# Redesigning a nanobody against a MoaD/ThiS family protein

The target is a MoaD/ThiS family protein from an unclassified member of the Spirochaetota, and the binder is a nanobody.

Target sequence: MRREINITIKYYSGIARELGLEGYDSAKGVVLTVRAGTRLRTVLRRAGLRRLARYSYFRGGERISAWRVLKDRDEVSCLKPSGGG

Starting nanobody, numbered sequentially from its first residue: QVQLVESGGGVVQPGRSLRLSCAASGSISDLVIMGWYRQAPGKQRELVASIHIIYDLTNYADSVKGRFTISRDNSKNTMYLQMNSLKPEDTAVYYCYAVDADFPGPPTDIDYAYWGQGTQVTVSS

A model of the two together, with the target as the first chain:
């Protein structure tokens, strides 16, 4: 079993700015190394995101839950709901 | 609670360098952003530099880009600001700040940040 995995998070809808991520490029996202078995919500909360139910999360076009256990090379997109609010 | 203690301020001539330190202690495992603000007499506090703890992405005010460098030593829970090519307009009280994961707003909202006591930097002939 792998002890560490690499993942990418892509923030949209102005979320990167809210998190203080200057120089952020949404085409590249941010890359993290985490332990195998880590859930998406753990990463998001550690990055400073709050009220996780207010966002949508996608991997490979599939909507996923913040409770999803991450896998090596996962790329997850994080967006606010459409409609401005 | 988080305690932040700055050091390294002083009086220097233009063109010289200073290195500020900020030692963090207390409940520091949940910090999201650390950085430096400065406040000159009669002015509002302004962001100088910050670092996102998880992503290691840095941000600099335009006025200090290329001259100042923020860095961290995770083994010592200490953040540094290397200030090169200092100018009289850099004269200010410099404050270390930190935001943790538990406060009720986005981490860029400094109303809930922890602040150090400040260290004076004076650049004059």
């Amino acid at each position: 079993m792998r002890r560490e995995i690499n993942i990418t998070i892509k923030y949209y809808s102005g979320i990167a700015r809210e998190l203080g991520l200057e120089g952020y490029d949404s085409a590249k996202g941010v890359v993290l190394t985490v332990r195998a078995g880590t859930r998406l919500r753990t990463v998001l909360r550690r990055a400073g995101l709050r009220r996780l139910a207010r966002y949508s999360y996608f991997r490979g076009g599939e909507r996923i839950s913040a409770w999803r256990v991450l896998k090596d090379r996962d790329e997850v997109s994080c967006l606010k709901p459409s409609g401005g609010g | 609670q988080v305690q932040l203690v700055e050091s390294g301020g002083g009086v220097v001539q233009p063109g010289r360098s200073l290195r500020l330190s900020c030692a963090a202690s207390g409940s520091i495992s949940d910090l999201v952003i650390m950085g430096w603000y400065r406040q000159a007499p009669g002015k509002q506090r302004e962001l100088v530099a910050s670092i996102h703890i998880i992503y290691d992405l840095t941000n600099y005010a335009d006025s200090v880009k290329g001259r100042f460098t923020i860095s961290r030593d995770n083994s010592k829970n200490t953040m540094y600001l290397q200030m090169n090519s200092l100018k009289p307009e850099d004269t200010a009280v410099y404050y270390c700040y930190a935001v943790d994961a538990d406060f009720p707003g986005p981490p860029t909202d400094i109303d809930y940040a922890y602040w150090g006591q400040g260290t004076q930097v004076t650049v004059s002939s």

No binding was measured: the structures and the effects of mutations described here are all output of a structure prediction model.

## 1. V32S and A101W

The first round changed two loops of the starting design, the first parent. In CDR1, V32 packed against the target's A47 and G48; in CDR3, A101 made a backbone hydrogen bond to the target's R50. The pair was predicted to be very harmful, and the model no longer placed the nanobody with confidence. Serine is smaller and more polar than valine, and tryptophan far bulkier than alanine, so either may have been at fault. The parent stayed as it was.

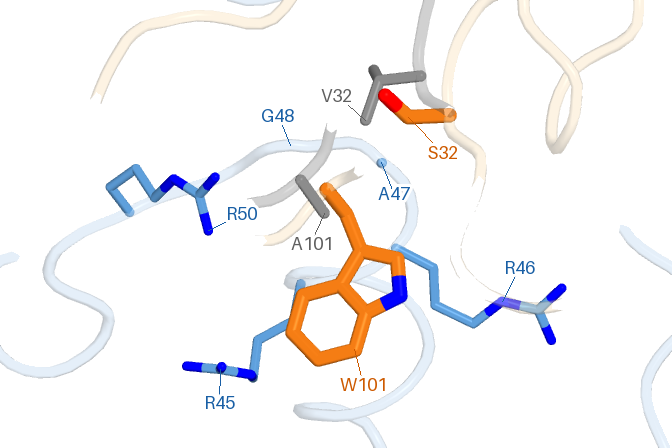
Close-up of V32S and A101W, with the old side chains gray, the new ones orange and the target's R45, R46, A47, G48 and R50 blue. These views use one predicted model apiece and draw its polar contacts as dashes; only those that persist from model to model count as bonds in the text.

## 2. L57W and G105R

L57 in CDR2 packed on the target's L21, while G105 in CDR3 made only slight contact with the target's R50. With both mutations, the design came out far behind the parent in the prediction, without a dependable pose. An arginine at 105 would bring positive charge towards R50, which is also positive, and repulsion is a likely contributor. The larger ring at 57 cannot be judged separately.

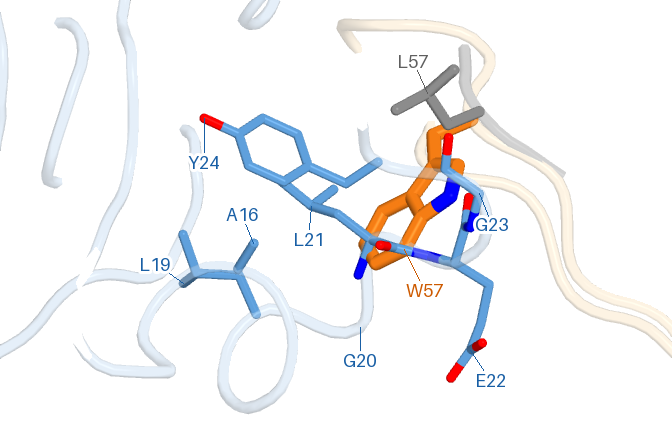
Close-up of L57W, laid onto the earlier design's pose, with the target's A16, L19, G20, L21, E22, G23 and Y24.

## 3. D102S and P107F

Both mutations fell in CDR3. D102 lightly touched the target's R50, and P107 packed on the target's L19 and G48. The double mutant was expected to be a much weaker binder than the parent, which was kept. No reliable interface remained to compare. Phenylalanine is considerably larger than proline and may not have fitted the same space, though the loss of the acid at 102 could also have mattered.

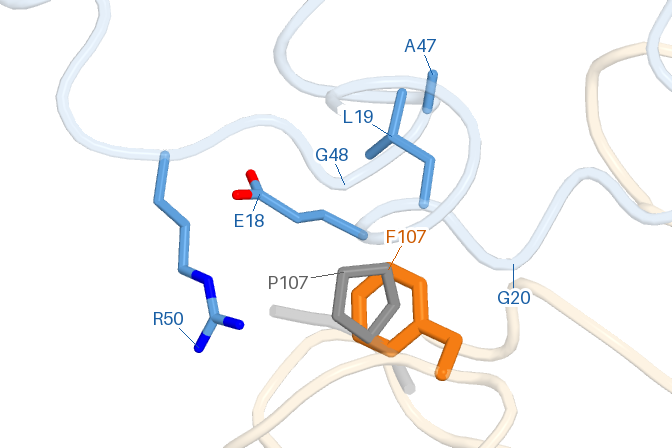
Close-up of P107F, with the target's E18, L19, G20, A47, G48 and R50.

## 4. D56N and T108D

D56 in CDR2 had no steady contact with the target. T108, late in CDR3, used its side chain to hydrogen-bond to the backbone of the target's E18. Together the mutations were predicted to destabilize the complex severely, and the parent was retained. The binding pose was lost from the model. An aspartate at 108 would put a negative charge near acidic E18, a plausible source of repulsion.

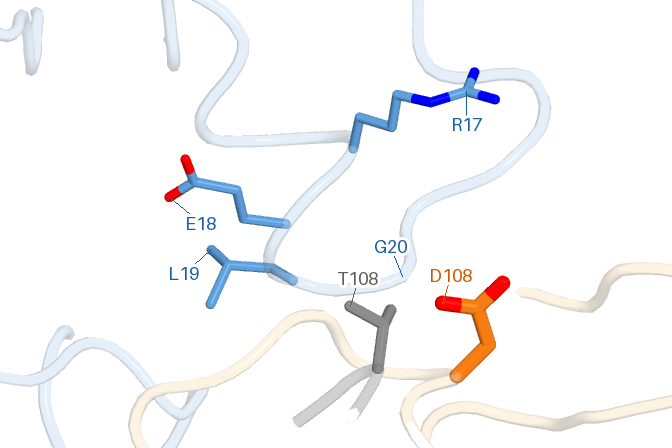
Close-up of T108D, laid onto the earlier design's pose, with the target's R17, E18, L19 and G20.

## 5. Y55K and G105E

Y55 in CDR2 had the broadest contacts in the parent: it hydrogen-bonded to the target's Y11 and packed on Y11, L21, V30, L32 and A47. G105 still only brushed R50. The modelled interaction became far weaker with this pair, so neither mutation was carried forward. The prediction gave no trustworthy arrangement of the two proteins. Lysine's charge is poorly suited to a largely nonpolar pocket, which probably contributed.

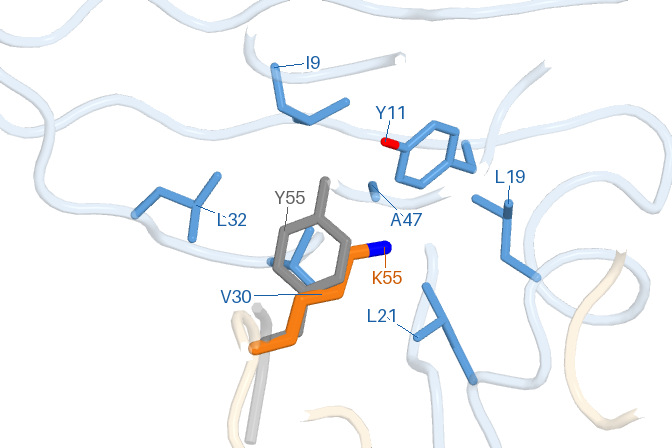
Close-up of Y55K, laid onto the earlier design's pose, with the target's I9, Y11, L19, L21, V30, L32 and A47.

## 6. Y55Q and P107A

The same tyrosine was changed again, this time to an uncharged polar residue, alongside P107, which packed on the target's L19 and G48. This design, too, came out far behind in the prediction, and the parent did not change. Its docking could not be resolved with confidence. Glutamine has no aromatic ring to cover the nonpolar residues around Y55, and alanine offers less surface than proline; the pairing hides their separate shares.

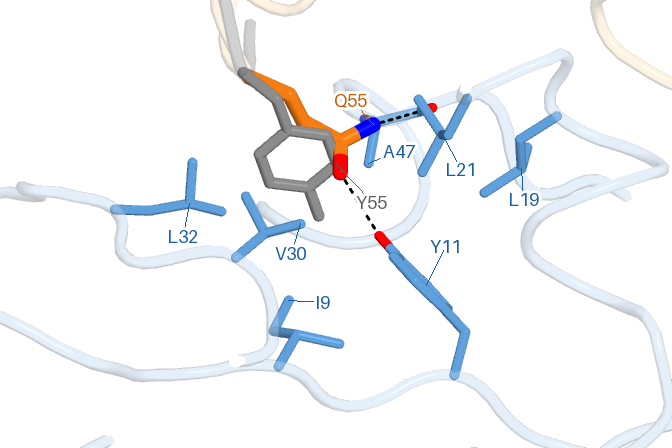
Close-up of Y55Q, with the target's I9, Y11, L19, L21, V30, L32 and A47.

## 7. A101D and P107D

Two acids were introduced into CDR3. A101 made its backbone hydrogen bond to R50, and P107 packed on L19 and G48. Despite the positive charge of R50, the double mutant was predicted to be very harmful, and the parent remained in place. No confident contacts survived. A charged side chain is a poor substitute for proline against L19, which may explain part of the loss.

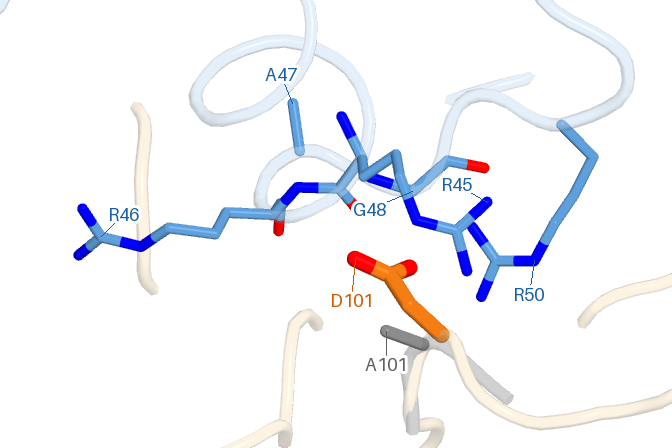
Close-up of A101D, laid onto the earlier design's pose, with the target's R45, R46, A47, G48 and R50.

## 8. D102N and F103Y

D102 touched R50 only lightly, while F103 hydrogen-bonded to R50 through its backbone. The two mutations were predicted to be harmless, leaving the design about level with the parent, which was kept. N102 still touched R50 lightly, and Y103 kept the backbone hydrogen bond. That fits the chemistry: a bond made by the backbone need not depend on the side chain.

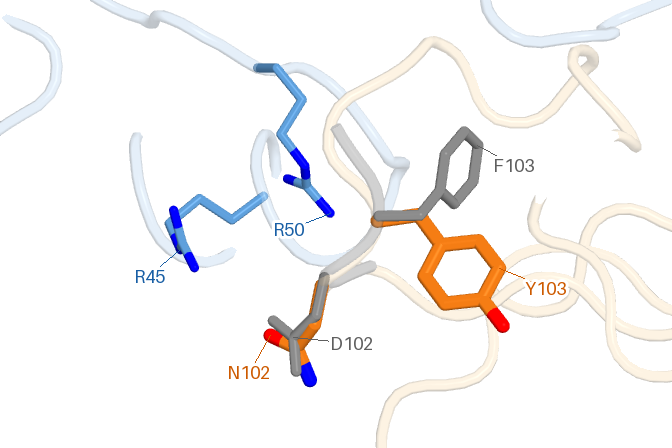
Close-up of D102N and F103Y, with the target's R45 and R50.

## 9. H52I and I54M

Both positions lie in CDR2. H52 packed on the target's L21 and A47 and hydrogen-bonded to the backbone of A47 through its side chain; I54 packed on L32 and R46. The altered loop was expected to make a much weaker binder, so the parent was unchanged. The model found no secure pose. Isoleucine cannot form the side-chain hydrogen bond that histidine made, a likely part of the cost.

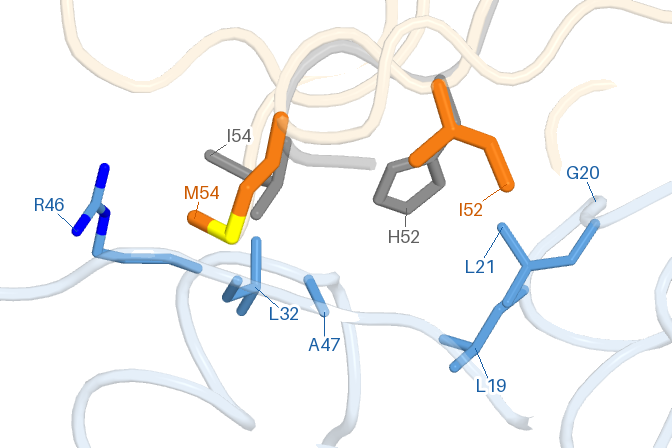
Close-up of H52I and I54M, laid onto the earlier design's pose, with the target's L19, G20, L21, L32, R46 and A47.

## 10. V32S and F103Y

V32 packed on A47 and G48, and F103 bonded to R50 through its backbone. The combination was predicted to destabilize the complex greatly, and the parent was kept. Neither new residue had a confident position at the interface. Since F103Y had been tolerated beside D102N, suspicion falls on V32S, whose small polar side chain gives up nonpolar contact.

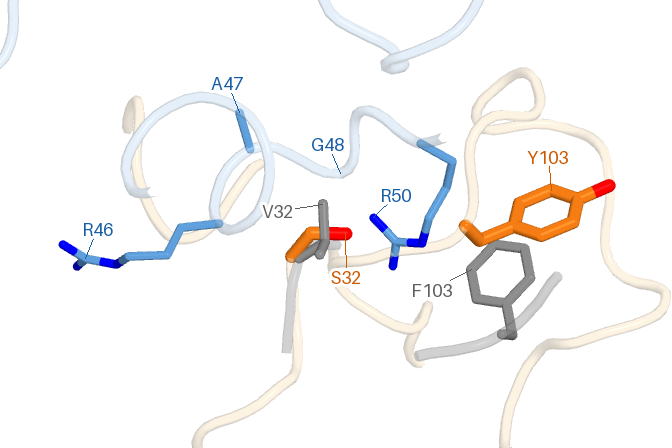
Close-up of V32S and F103Y, laid onto the earlier design's pose, with the target's R46, A47, G48 and R50.

## 11. G105R and P106S

These neighbours in CDR3 had only light contacts, G105 with R50 and P106 with E18. Even so, the modelled interaction became far weaker, and the parent stood. The predicted placement was again unreliable. Arginine's positive charge near R50 is the simplest suspect, but the effect of P106S was not isolated.

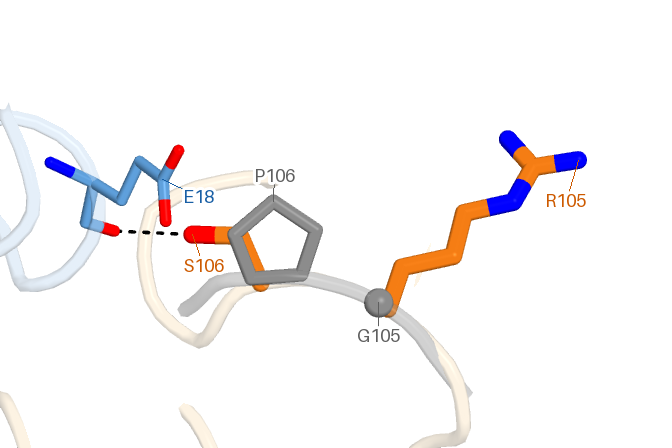
Close-up of P106S and G105R, with the target's E18.

## 12. Y55F and D100A

Y55F was the most conservative mutation yet made at this position, removing only the hydroxyl group. The parent's Y55 hydrogen-bonded to Y11 and packed on its nonpolar neighbours, while D100 in CDR3 lightly touched R50. The pair was predicted to be very harmful and was not carried forward. With the pose lost, the contacts cannot divide the blame, but phenylalanine could not have kept the hydrogen bond to Y11.

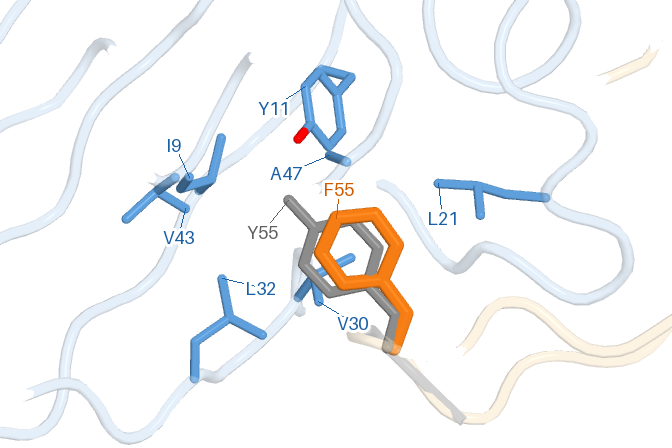
Close-up of Y55F, with the target's I9, Y11, L21, V30, L32, V43 and A47.

## 13. T58A and F103G

T58 in CDR2 made slight contact with the target's E22, and F103 made its backbone hydrogen bond to R50. This design came out ahead in the prediction and became the new parent, carrying both mutations. A58 still grazed E22, and G103 kept its backbone bond, while D100 and G105 gained backbone hydrogen bonds to R50. Glycine's small size and flexibility may have let the loop settle closer, though the two mutations were not tested apart.

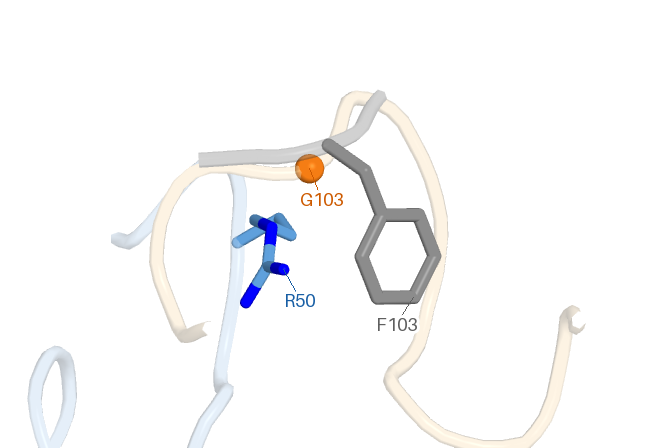
Close-up of F103G, with the target's R50.

## 14. Y55V and G105W

In the new parent, Y55 kept its hydrogen bond to Y11 and its nonpolar packing, and G105 now hydrogen-bonded to R50 through its backbone. Changing both was expected to give a much weaker binder, so the parent from round 13 was retained. No confident pose emerged. Valine is nonpolar but lacks both the ring and the hydroxyl of tyrosine, and tryptophan is vastly larger than glycine.

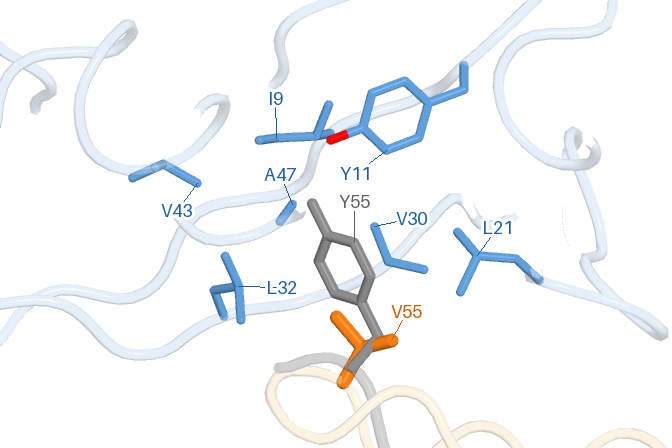
Close-up of Y55V, laid onto the earlier design's pose, with the target's I9, Y11, L21, V30, L32, V43 and A47.

## 15. H52K and A101P

H52 packed on L21 and A47 and hydrogen-bonded to the backbone of A47, while A101 held R50 through its backbone. Together, the mutations were predicted to stabilize the complex strongly, and both were carried into a new parent. The nanobody shifted on the target. K52 now packed on G20, and P101 packed on R45 and R46 while keeping the backbone bond to R50. Elsewhere, V32 exchanged A47 and G48 for R46, I54 added A47, Y55 gained a hydrogen bond to the backbone of A47, and N59 lost E22. Proline's larger nonpolar surface may have helped at 101, but the credit belongs to the pair.

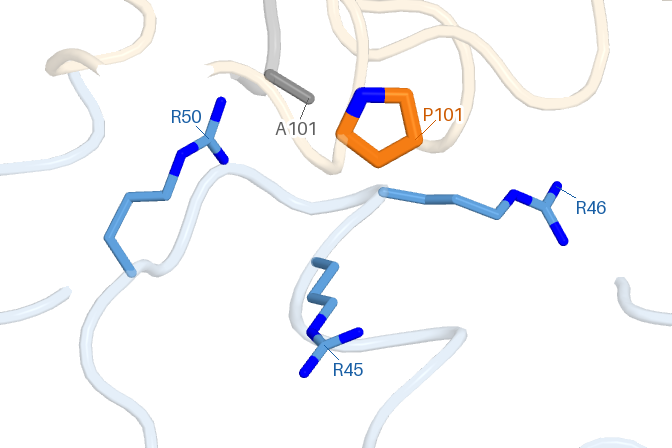
Close-up of A101P, with the target's R45, R46 and R50.

## 16. D30Y and P107E

D30 in CDR1 lightly touched the target's R46, and P107 in the shifted pose packed on G48 and R50. The double mutant came out far behind in the prediction, leaving the parent from round 15 in place. Y30 made only light contact with T42, R45 and R46, and E107 merely grazed R50. The loss of proline's packing is a probable factor; glutamate's charge evidently did not make up for it in the model.

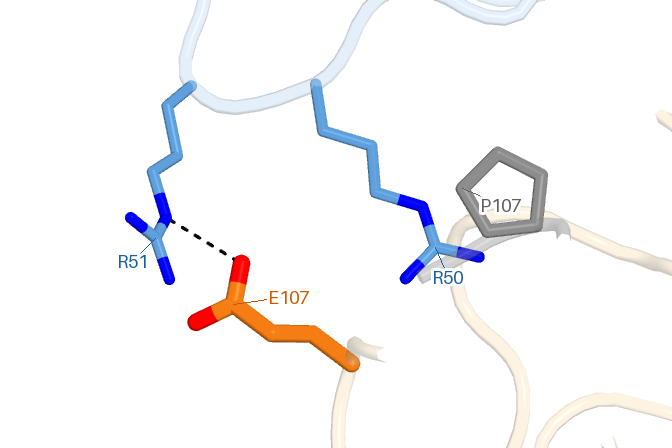
Close-up of P107E, with the old binder laid onto the new pose and the target's R50 and R51 shown.

## The final design

The best design overall was the parent from round 15, carrying H52K, T58A, A101P and F103G. It was predicted to be a far stronger binder than the starting nanobody, with moderate confidence in its interface.

Final nanobody: QVQLVESGGGVVQPGRSLRLSCAASGSISDLVIMGWYRQAPGKQRELVASIKIIYDLANYADSVKGRFTISRDNSKNTMYLQMNSLKPEDTAVYYCYAVDPDGPGPPTDIDYAYWGQGTQVTVSS

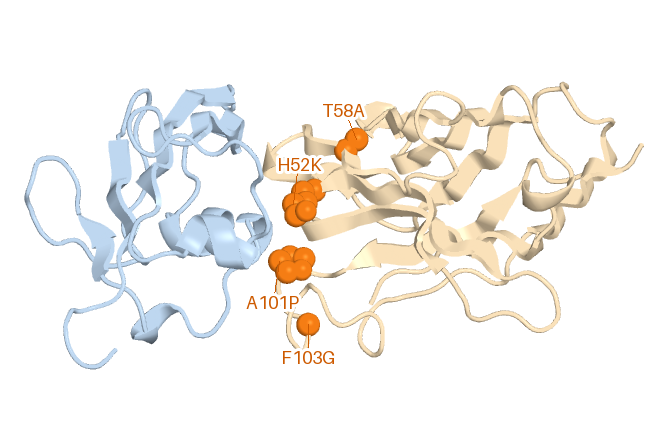
The whole final complex, with the target pale blue, the binder pale orange and the side chains that differ from the start shown as orange spheres.

## What this target wants from a binder

The predictions favor a tyrosine at 55, where the binder meets Y11, L21, V30, L32 and A47. Lysine, glutamine, phenylalanine and valine all fell far behind there, each alongside another mutation, which suggests that the ring and the hydroxyl are both needed. Nonpolar side chains suit 32 and 54, next to R46 and, for I54, also L32, V43 and A47. Serine at 32 failed twice.

The second anchor is R50, held by the CDR3 backbone at 100, 101, 103 and 105. The predictions favor a compact loop here: glycine at 103 and proline at 101 appeared in the improved designs, although each arrived with a partner. Glycine at 105 is best kept, since arginine, glutamate and tryptophan all accompanied large losses. Proline at 107 is also worth keeping, as phenylalanine, alanine, aspartate and glutamate fared no better. Lysine at 52 is favored only in combination with proline at 101.

Charge needs care. D102 formed a salt bridge with R45 in the final model, yet acids at 101, 105 and 107 came with heavy predicted losses, so a basic patch alone does not justify adding an acid. The things to avoid are bulk or charge at 105, polar replacements at 32 and any substitute yet tried for Y55. Because every round changed two residues, these lessons remain inferences, and single mutations would be the way to test them.